# Designing an antibody Fv against a uL30-like protein

The target is a large ribosomal subunit protein uL30-like ferredoxin-like fold domain-containing protein from Boreoeutheria. The binder is an antibody Fv, made of VH and VL.

Target sequence: MSPERLSQSVPDKHSLAFVIRMEKIEGVSLLVKSTIMKLGLKKLFSGVFVKVTPQSMRMLRTVEPYVTCGFPNLKSVRELILKRGQAKINNKTVPLTDNTVIEEHLGQFGVICLEDLIHEIAFPGKHFQQISSFLCPFHLSVARHATKNRVGFLKGMGSPGCRGDRINQLIRQLN

Starting design: VH: QITLKESGPTLVKPTQTLTLTCTFSGFSFSTDEVSLSWIRQPPGKALEWLASIEYDDDKRYNPSLKSRLTVTKDTSKNQVVLTMTNMDPVDTATYYCARLDVDHEIYWGQGTLVTVSS VL: DIQMTQSPSSLSTSVGDRVTITCRASQDIYRFLAWYQQKPGKAPKLLIYDATTLQSGVASRFSGSGSGTDFTFTISSLQPEDVATYFCQQLRTGRWTFGQGTKLEIK

Predicted complex (target, then binder):
Amino acid sequence: MSPERLSQSVPDKHSLAFVIRMEKIEGVSLLVKSTIMKLGLKKLFSGVFVKVTPQSMRMLRTVEPYVTCGFPNLKSVRELILKRGQAKINNKTVPLTDNTVIEEHLGQFGVICLEDLIHEIAFPGKHFQQISSFLCPFHLSVARHATKNRVGFLKGMGSPGCRGDRINQLIRQLN
Amino acid sequence: QITLKESGPTLVKPTQTLTLTCTFSGFSFSTDEVSLSWIRQPPGKALEWLASIEYDDDKRYNPSLKSRLTVTKDTSKNQVVLTMTNMDPVDTATYYCARLDVDHEIYWGQGTLVTVSS
Amino acid sequence: DIQMTQSPSSLSTSVGDRVTITCRASQDIYRFLAWYQQKPGKAPKLLIYDATTLQSGVASRFSGSGSGTDFTFTISSLQPEDVATYFCQQLRTGRWTFGQGTKLEIK
């Protein structure tokens, strides 16, 4: 099932999206370049969580040729954060293995452990922007698919566009 | 109140170099993620994009004219300058500067007519 | 480069009529298309961006549709002040390209 073009309307039953950069951005317009950087998608196969809002959906439409997106379930959110979760503290990346670090930086929002962080990302609330900005972009990998069939994988699974709930399949393959 | 104004000569002789300046206000390359573009329109013909310069000094040129074009900016003066070499009567056009921002907004200057003739 | 082909090149119609103008891109440009109105001696005026989104302050009789390679601009009921040249622009790449324009007149 191929990814679909993003609609102009905001999905009303989903509050969280996951966005993965799938294409190079050499030669792109200023609008695309700036939007990719605001989303934090500097590297190919980087992924970020995005709260679904009219503004964020406009941003995703702007970068539509270069990203794939969909609606991650709780399992995918948990697995991404547990396996690849890193925080940006004083311009350094730190693994999310110590709840005292989480509490120190996010305790004011009621987040004192890794499970709280997972919950606040999976179910975006008032403090989503502050909580999600604590996370570094996820650096996903096609290394497990670096067999002789890698080209077929990228053509079928790495295409730009919206995958809806099928993003969870892609997350399992790239995480 | 974003404004853009093109200035420069209105008459140029064949083979001469054209220098046009876009002076702008209401934004700055130091604070805003914007692109300034030069576009021309020969009388009665379609618009043709020439060059763009972005806030981070990334420059883009129309491939068919690249050897003739240079675009630069002076952030302190709020100016962008286009230089086009070896002018020919077919280059007679109204030249516009335009600002593109990251919110899809495009602001055009009023344009300046440049005539290339002996 | 991405070429924009616009049709028709000119159109003469009556006040109150529905006007339709098309643009075709040589490559997939997704929704990255703008429509402009230009009156003689004036700079282009943006009417529609992202193929379908009406610019603030533009009358609701103007609309756009399409995606990919085929795009349509519509004036639902032509008014006398709509006499102008209309053209499309692709914005997928940083190398802007424009349609050749459609001159709209009232007969």

The site is mostly helical. A target loop, G27 to S29, leads into a helix bearing L30, L31, K33, S34 and K38, and another helical stretch presents R61, T62, E64 and P65. At the start, VH faces the former helix, while VL faces the latter stretch and the target's N-terminal segment. Numbering is sequential along each chain, rather than by an antibody scheme.

All structures and binding effects described here are computed, not measured. Each mutant is built on, and compared with, the best design so far, called the incumbent.

## 1. VH S35W

With VH S35W, predicted binding is reduced. The small CDR-H1 serine rests against target L30, and the mutant cannot be placed on the target with confidence. There is probably too little room here for a larger side chain.

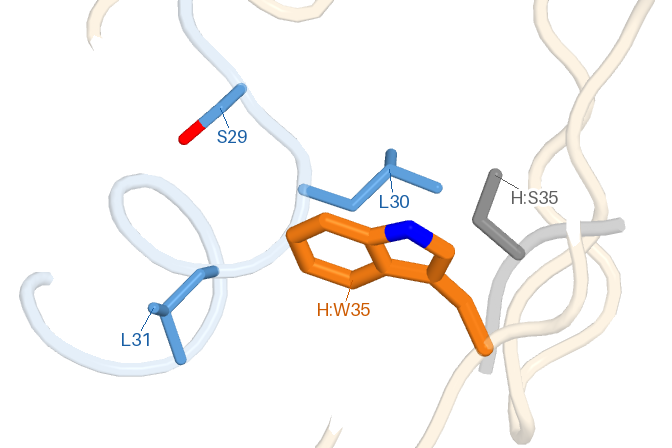
VH S35W, with the old side chain in gray, the new one in orange, and target S29, L30 and L31 in blue. Each close-up shows one of several predicted models, with close polar atoms joined by dashes; only those that persist from model to model count as bonds in the text.

## 2. VH F29L and VH E54I

The mutant combining VH F29L and VH E54I ranks lower. VH F29 has no stable target contact, whereas VH E54 in CDR-H2 touches target L30 and forms a salt bridge with target K33. No reliable arrangement emerges for the mutant, and the loss cannot be assigned to either substitution alone.

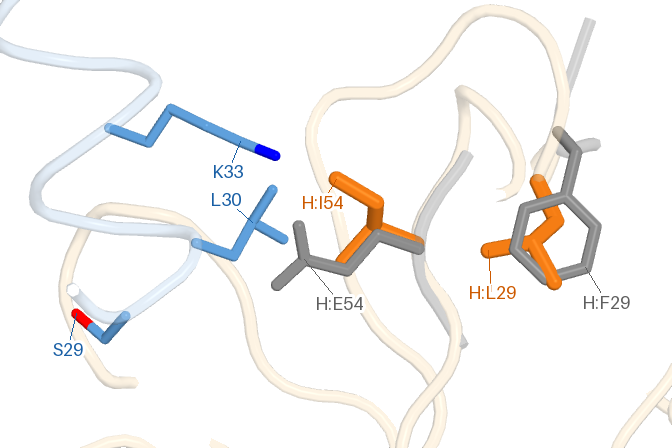
VH E54I and F29L, overlaid on the incumbent's pose, with target S29, L30 and K33.

## 3. VL Y30R

VL Y30R is predicted to bind worse. The CDR-L1 tyrosine lies against target R5, E64 and P65. Arginine could in principle pair with E64, but its placement is uncertain. A flat aromatic ring may suit this patch better than a flexible, charged chain.

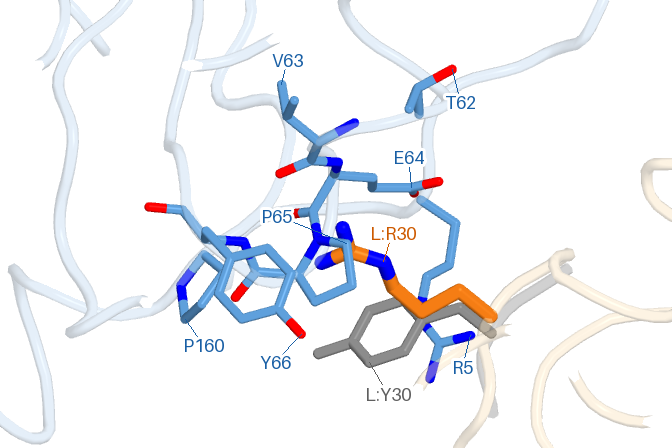
VL Y30R, overlaid on the incumbent's pose, with target residues including R5, E64 and P65.

## 4. VL G94I

VL G94I ranks lower. The CDR-L3 glycine only grazes target G27, V28 and S29, and the mutant has no well-defined pose. Glycine takes little space and permits unusual backbone angles, so isoleucine may crowd the target loop or distort its own.

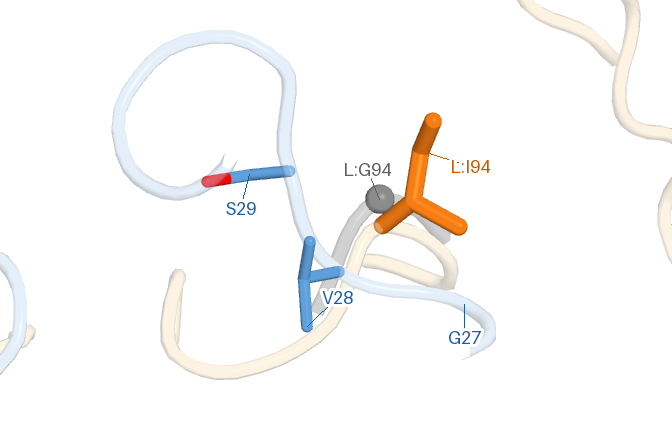
VL G94I with target G27, V28 and S29.

## 5. VH R60Q and VL R92V

Together, VH R60Q and VL R92V greatly reduce predicted binding. VH R60 hydrogen-bonds to the backbone of target V28, though it sits near the like charge of target K33. VL R92 only brushes target S29, P65 and Y66. Losing the backbone bond could matter, but the new contacts are unresolved and the two effects cannot be separated.

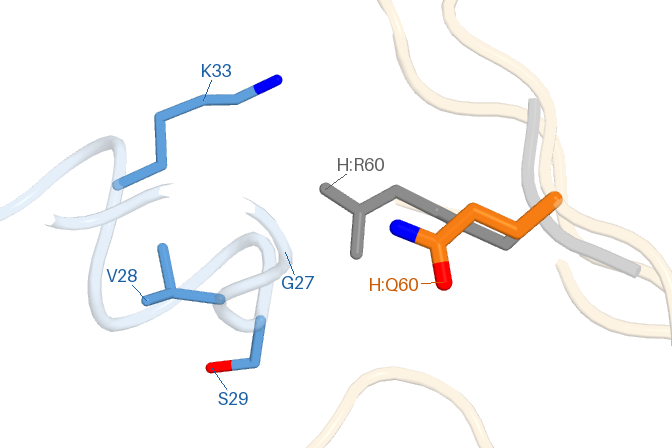
VH R60Q, overlaid on the incumbent's pose, with target G27, V28, S29 and K33.

## 6. VH R60Y

VH R60Y probably ranks lower. Tyrosine removes the positive charge near target K33, yet no dependable complex results. One tentative reading is that arginine's reach to the target V28 backbone outweighs the repulsion.

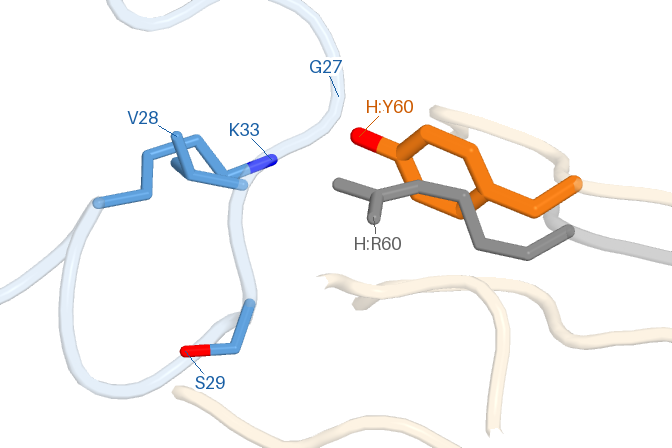
VH R60Y with target G27, V28, S29 and K33.

## 7. VL Y30E

VL Y30E reduces predicted binding. It removes the ring that rests on target R5, E64 and P65, leaving the binding geometry unclear. Glutamate might attract R5 but repel E64. Since both signs of charge fare poorly, lost aromatic packing is the simpler inference.

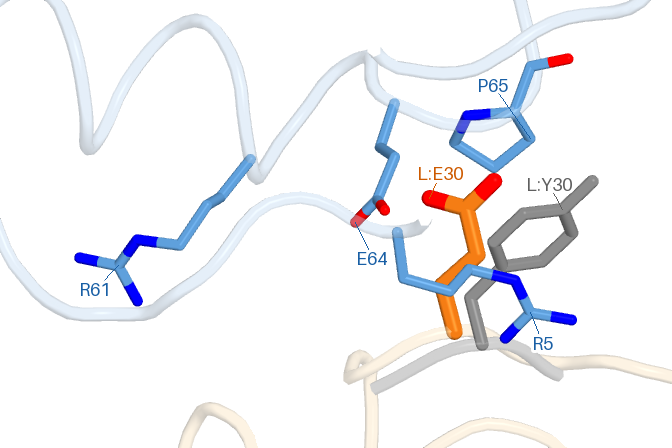
VL Y30E, overlaid on the incumbent's pose, with target R5, R61, E64 and P65.

## 8. VL G94L

VL G94L ranks far lower. Glycine's light contact with target G27 to S29 again gives way to an uncertain pose. Leucine lacks isoleucine's branch next to the backbone, which suggests that the problem is bulk or lost flexibility in general.

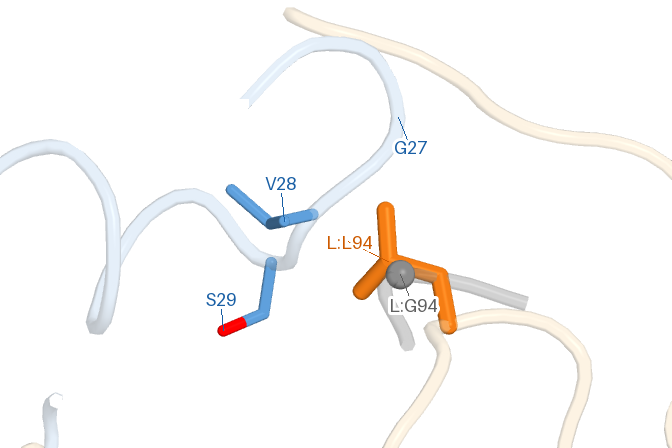
VL G94L with target G27, V28 and S29.

## 9. VL R31S

The VL R31S mutant is predicted to bind worse. This CDR-L1 arginine hydrogen-bonds to the target L6 backbone, lies along target R61 and forms a salt bridge with target E64. The mutant's contacts cannot be established, but a short, neutral serine is unlikely to replace these.

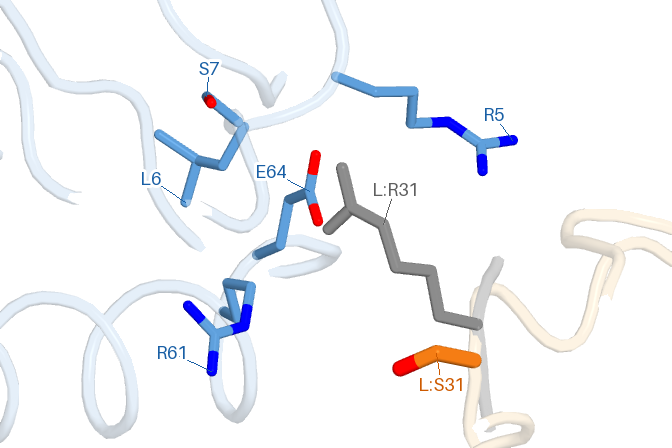
VL R31S with target R5, L6, S7, R61 and E64.

## 10. VH D56R

VH D56R ranks lower. The CDR-H2 aspartate forms a salt bridge with target K33, and the mutant finds no convincing fit. Reversing the charge presumably turns attraction into repulsion.

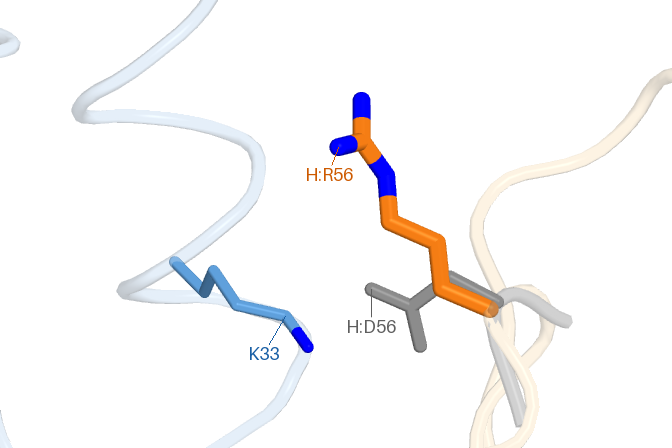
VH D56R, overlaid on the incumbent's pose, with target K33.

## 11. VL F32T and VL G94I

When VL F32T joins VL G94I, predicted binding is reduced. VL F32 covers target T62 and P65, while VL G94 skims the target loop. Neither replacement can be located reliably. Threonine offers less nonpolar surface, but G94I already ranks lower alone, so the effect of F32T is unknown.

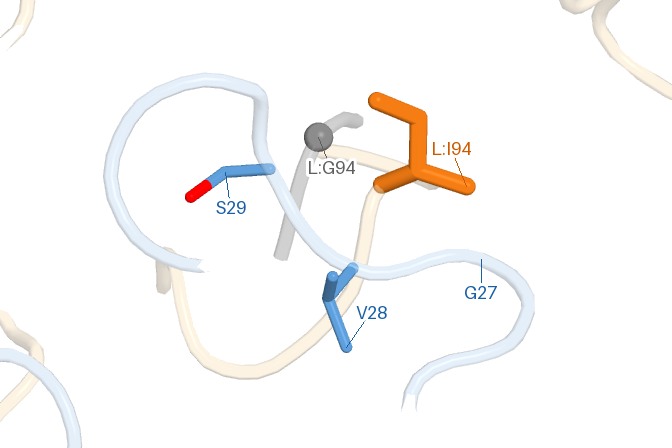
VL G94I in the double mutant, with target G27, V28 and S29.

## 12. VL T93D

VL T93D is predicted to bind worse, so the starting design remains the incumbent. The CDR-L3 threonine makes only glancing contact with target G27 and S29, and the mutant's orientation is uncertain. These contacts do not explain the loss.

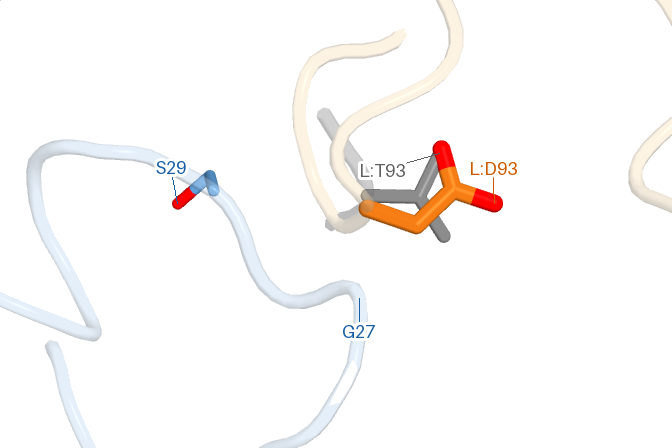
VL T93D with target G27 and S29.

## 13. VH E54L and VL T53S

With VH E54L and VL T53S, predicted binding is improved, and both substitutions pass into the new incumbent. VH L54 keeps the contact with target L30 but gives up the salt bridge to target K33. VH V102 in CDR-H3 now meets L30 as well. In CDR-L2, VL T53's hydrogen bond to target Q8 is lost, and the serine has no consistent partner.

A more hydrophobic setting for target L30 plausibly repays the lost polar contacts, especially as VH D56 and D58 still pair with K33. Neither substitution is tested alone, however, so the credit belongs to the pair.

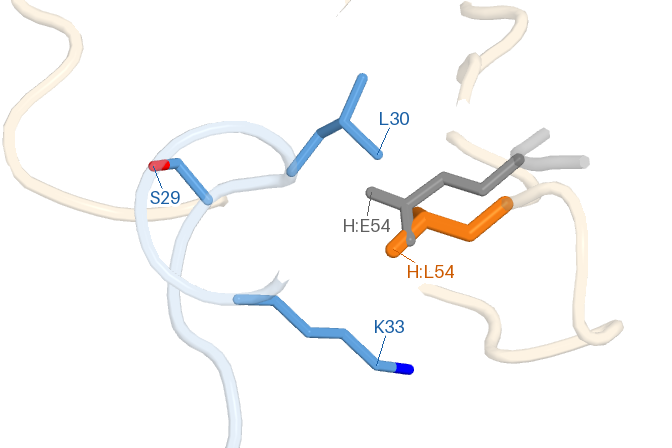
VH E54L with target S29, L30 and K33.

## 14. VL Y30K

VL Y30K ranks far lower than the new incumbent. Here the tyrosine sits against target E64 and P65, whereas the lysine mutant has no trustworthy pose. As with arginine and glutamate, a charged chain appears to be a poor substitute for a ring against proline.

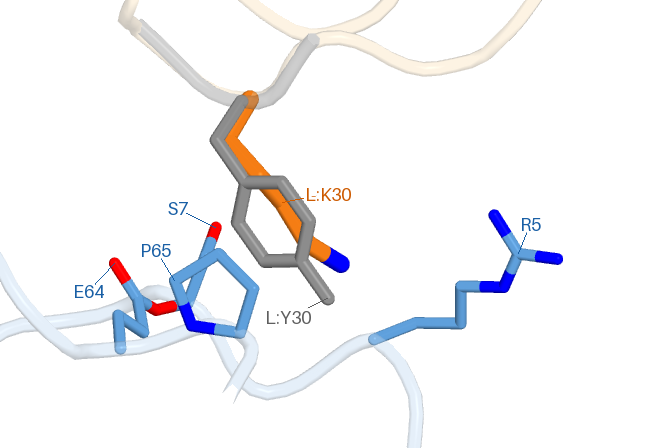
VL Y30K, overlaid on the incumbent's pose, with target R5, S7, E64 and P65.

## 15. VH S35V

VH S35V is predicted to bind far worse. Valine touches target L30 as serine does, but the salt bridge from VL D28 to target R5 disappears, as does the packing of VL R31 against target R61. Even modest added bulk may nudge the Fv enough to disturb contacts on the other chain.

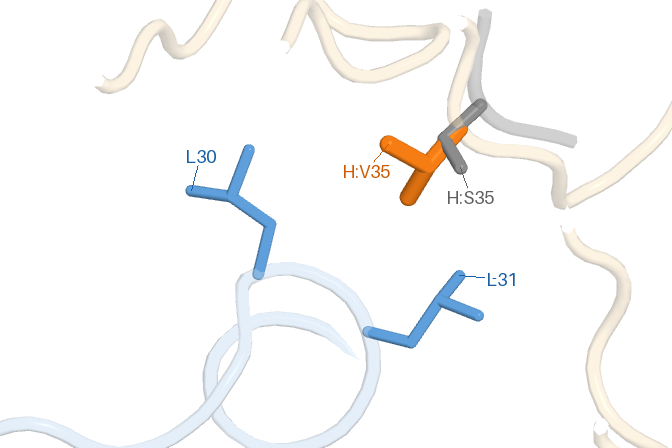
VH S35V, with the incumbent overlaid on the mutant's pose, beside target L30 and L31.

## 16. VL L91D

VL L91D ranks far higher and is carried forward. Both leucine and aspartate at this CDR-L3 position make only marginal contact with target S29, so local contacts do not explain the gain.

The pose shifts, however. VH E33 loses its hydrogen bond to target S34 and settles against target K38. VH Y55 moves from target L30 to S34, VH L54 gains contact with target K33, and VH R60 loses contact with target G27. The substitution may act indirectly, by changing how the Fv sits along the helix.

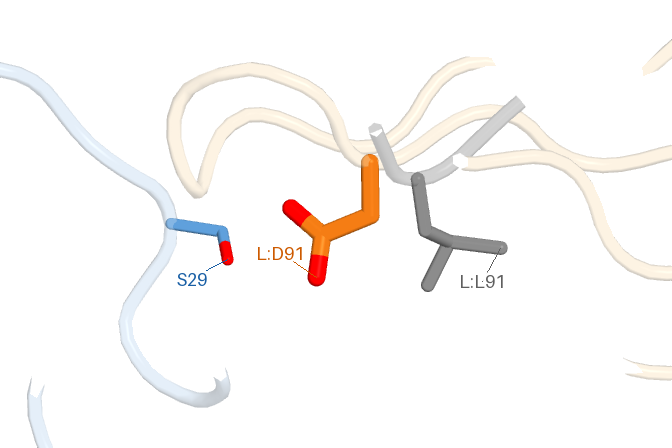
VL L91D with target S29.

## The final design

The best design carries VH E54L, VL T53S and VL L91D. It ranks far higher than the start, and its interface is predicted with confidence.

Final sequence: VH: QITLKESGPTLVKPTQTLTLTCTFSGFSFSTDEVSLSWIRQPPGKALEWLASILYDDDKRYNPSLKSRLTVTKDTSKNQVVLTMTNMDPVDTATYYCARLDVDHEIYWGQGTLVTVSS VL: DIQMTQSPSSLSTSVGDRVTITCRASQDIYRFLAWYQQKPGKAPKLLIYDATSLQSGVASRFSGSGSGTDFTFTISSLQPEDVATYFCQQDRTGRWTFGQGTKLEIK

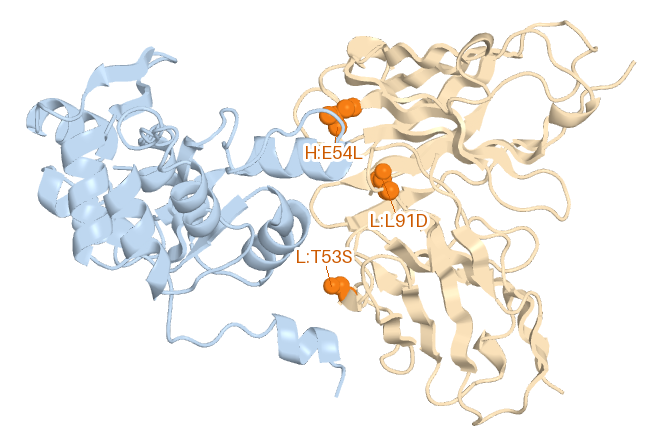
The whole final complex, with the target in pale blue, the binder in pale orange and side chains that differ from the start as orange spheres.

## What this target wants from a binder

The predictions favor close, largely nonpolar packing around target L30 and L31. VH S35 and L54 help enclose L30, while VH L100 and H104 cover L31. Further along the helix, VH Y55 and V102 rest against target S34. Acidic side chains meet the neighboring lysines: VH D56 and D58 pair with target K33, and VH E33 with target K38. The target loop is held through its backbone, at V28 by VH R60 and at S29 by the backbone of VL R92.

On the other helical stretch, the favored design places aromatic VL Y30 and F32 against target P65 and pairs the positive VL R31 with target E64. Hydrogen bonds link VL D50, T52 and S53 to target R61, VL D50 and VH H104 to target T62, and VH D103 to target Q55. Aspartate is preferred to leucine at VL 91, apparently for its effect on the pose.

The predictions argue against enlarging VH S35 or VL G94, putting a charge at VL 30, placing aspartate at VL 93, shortening VL R31 to serine, or reversing the charge of VH D56. With less certainty, they also favor keeping arginine at VH 60.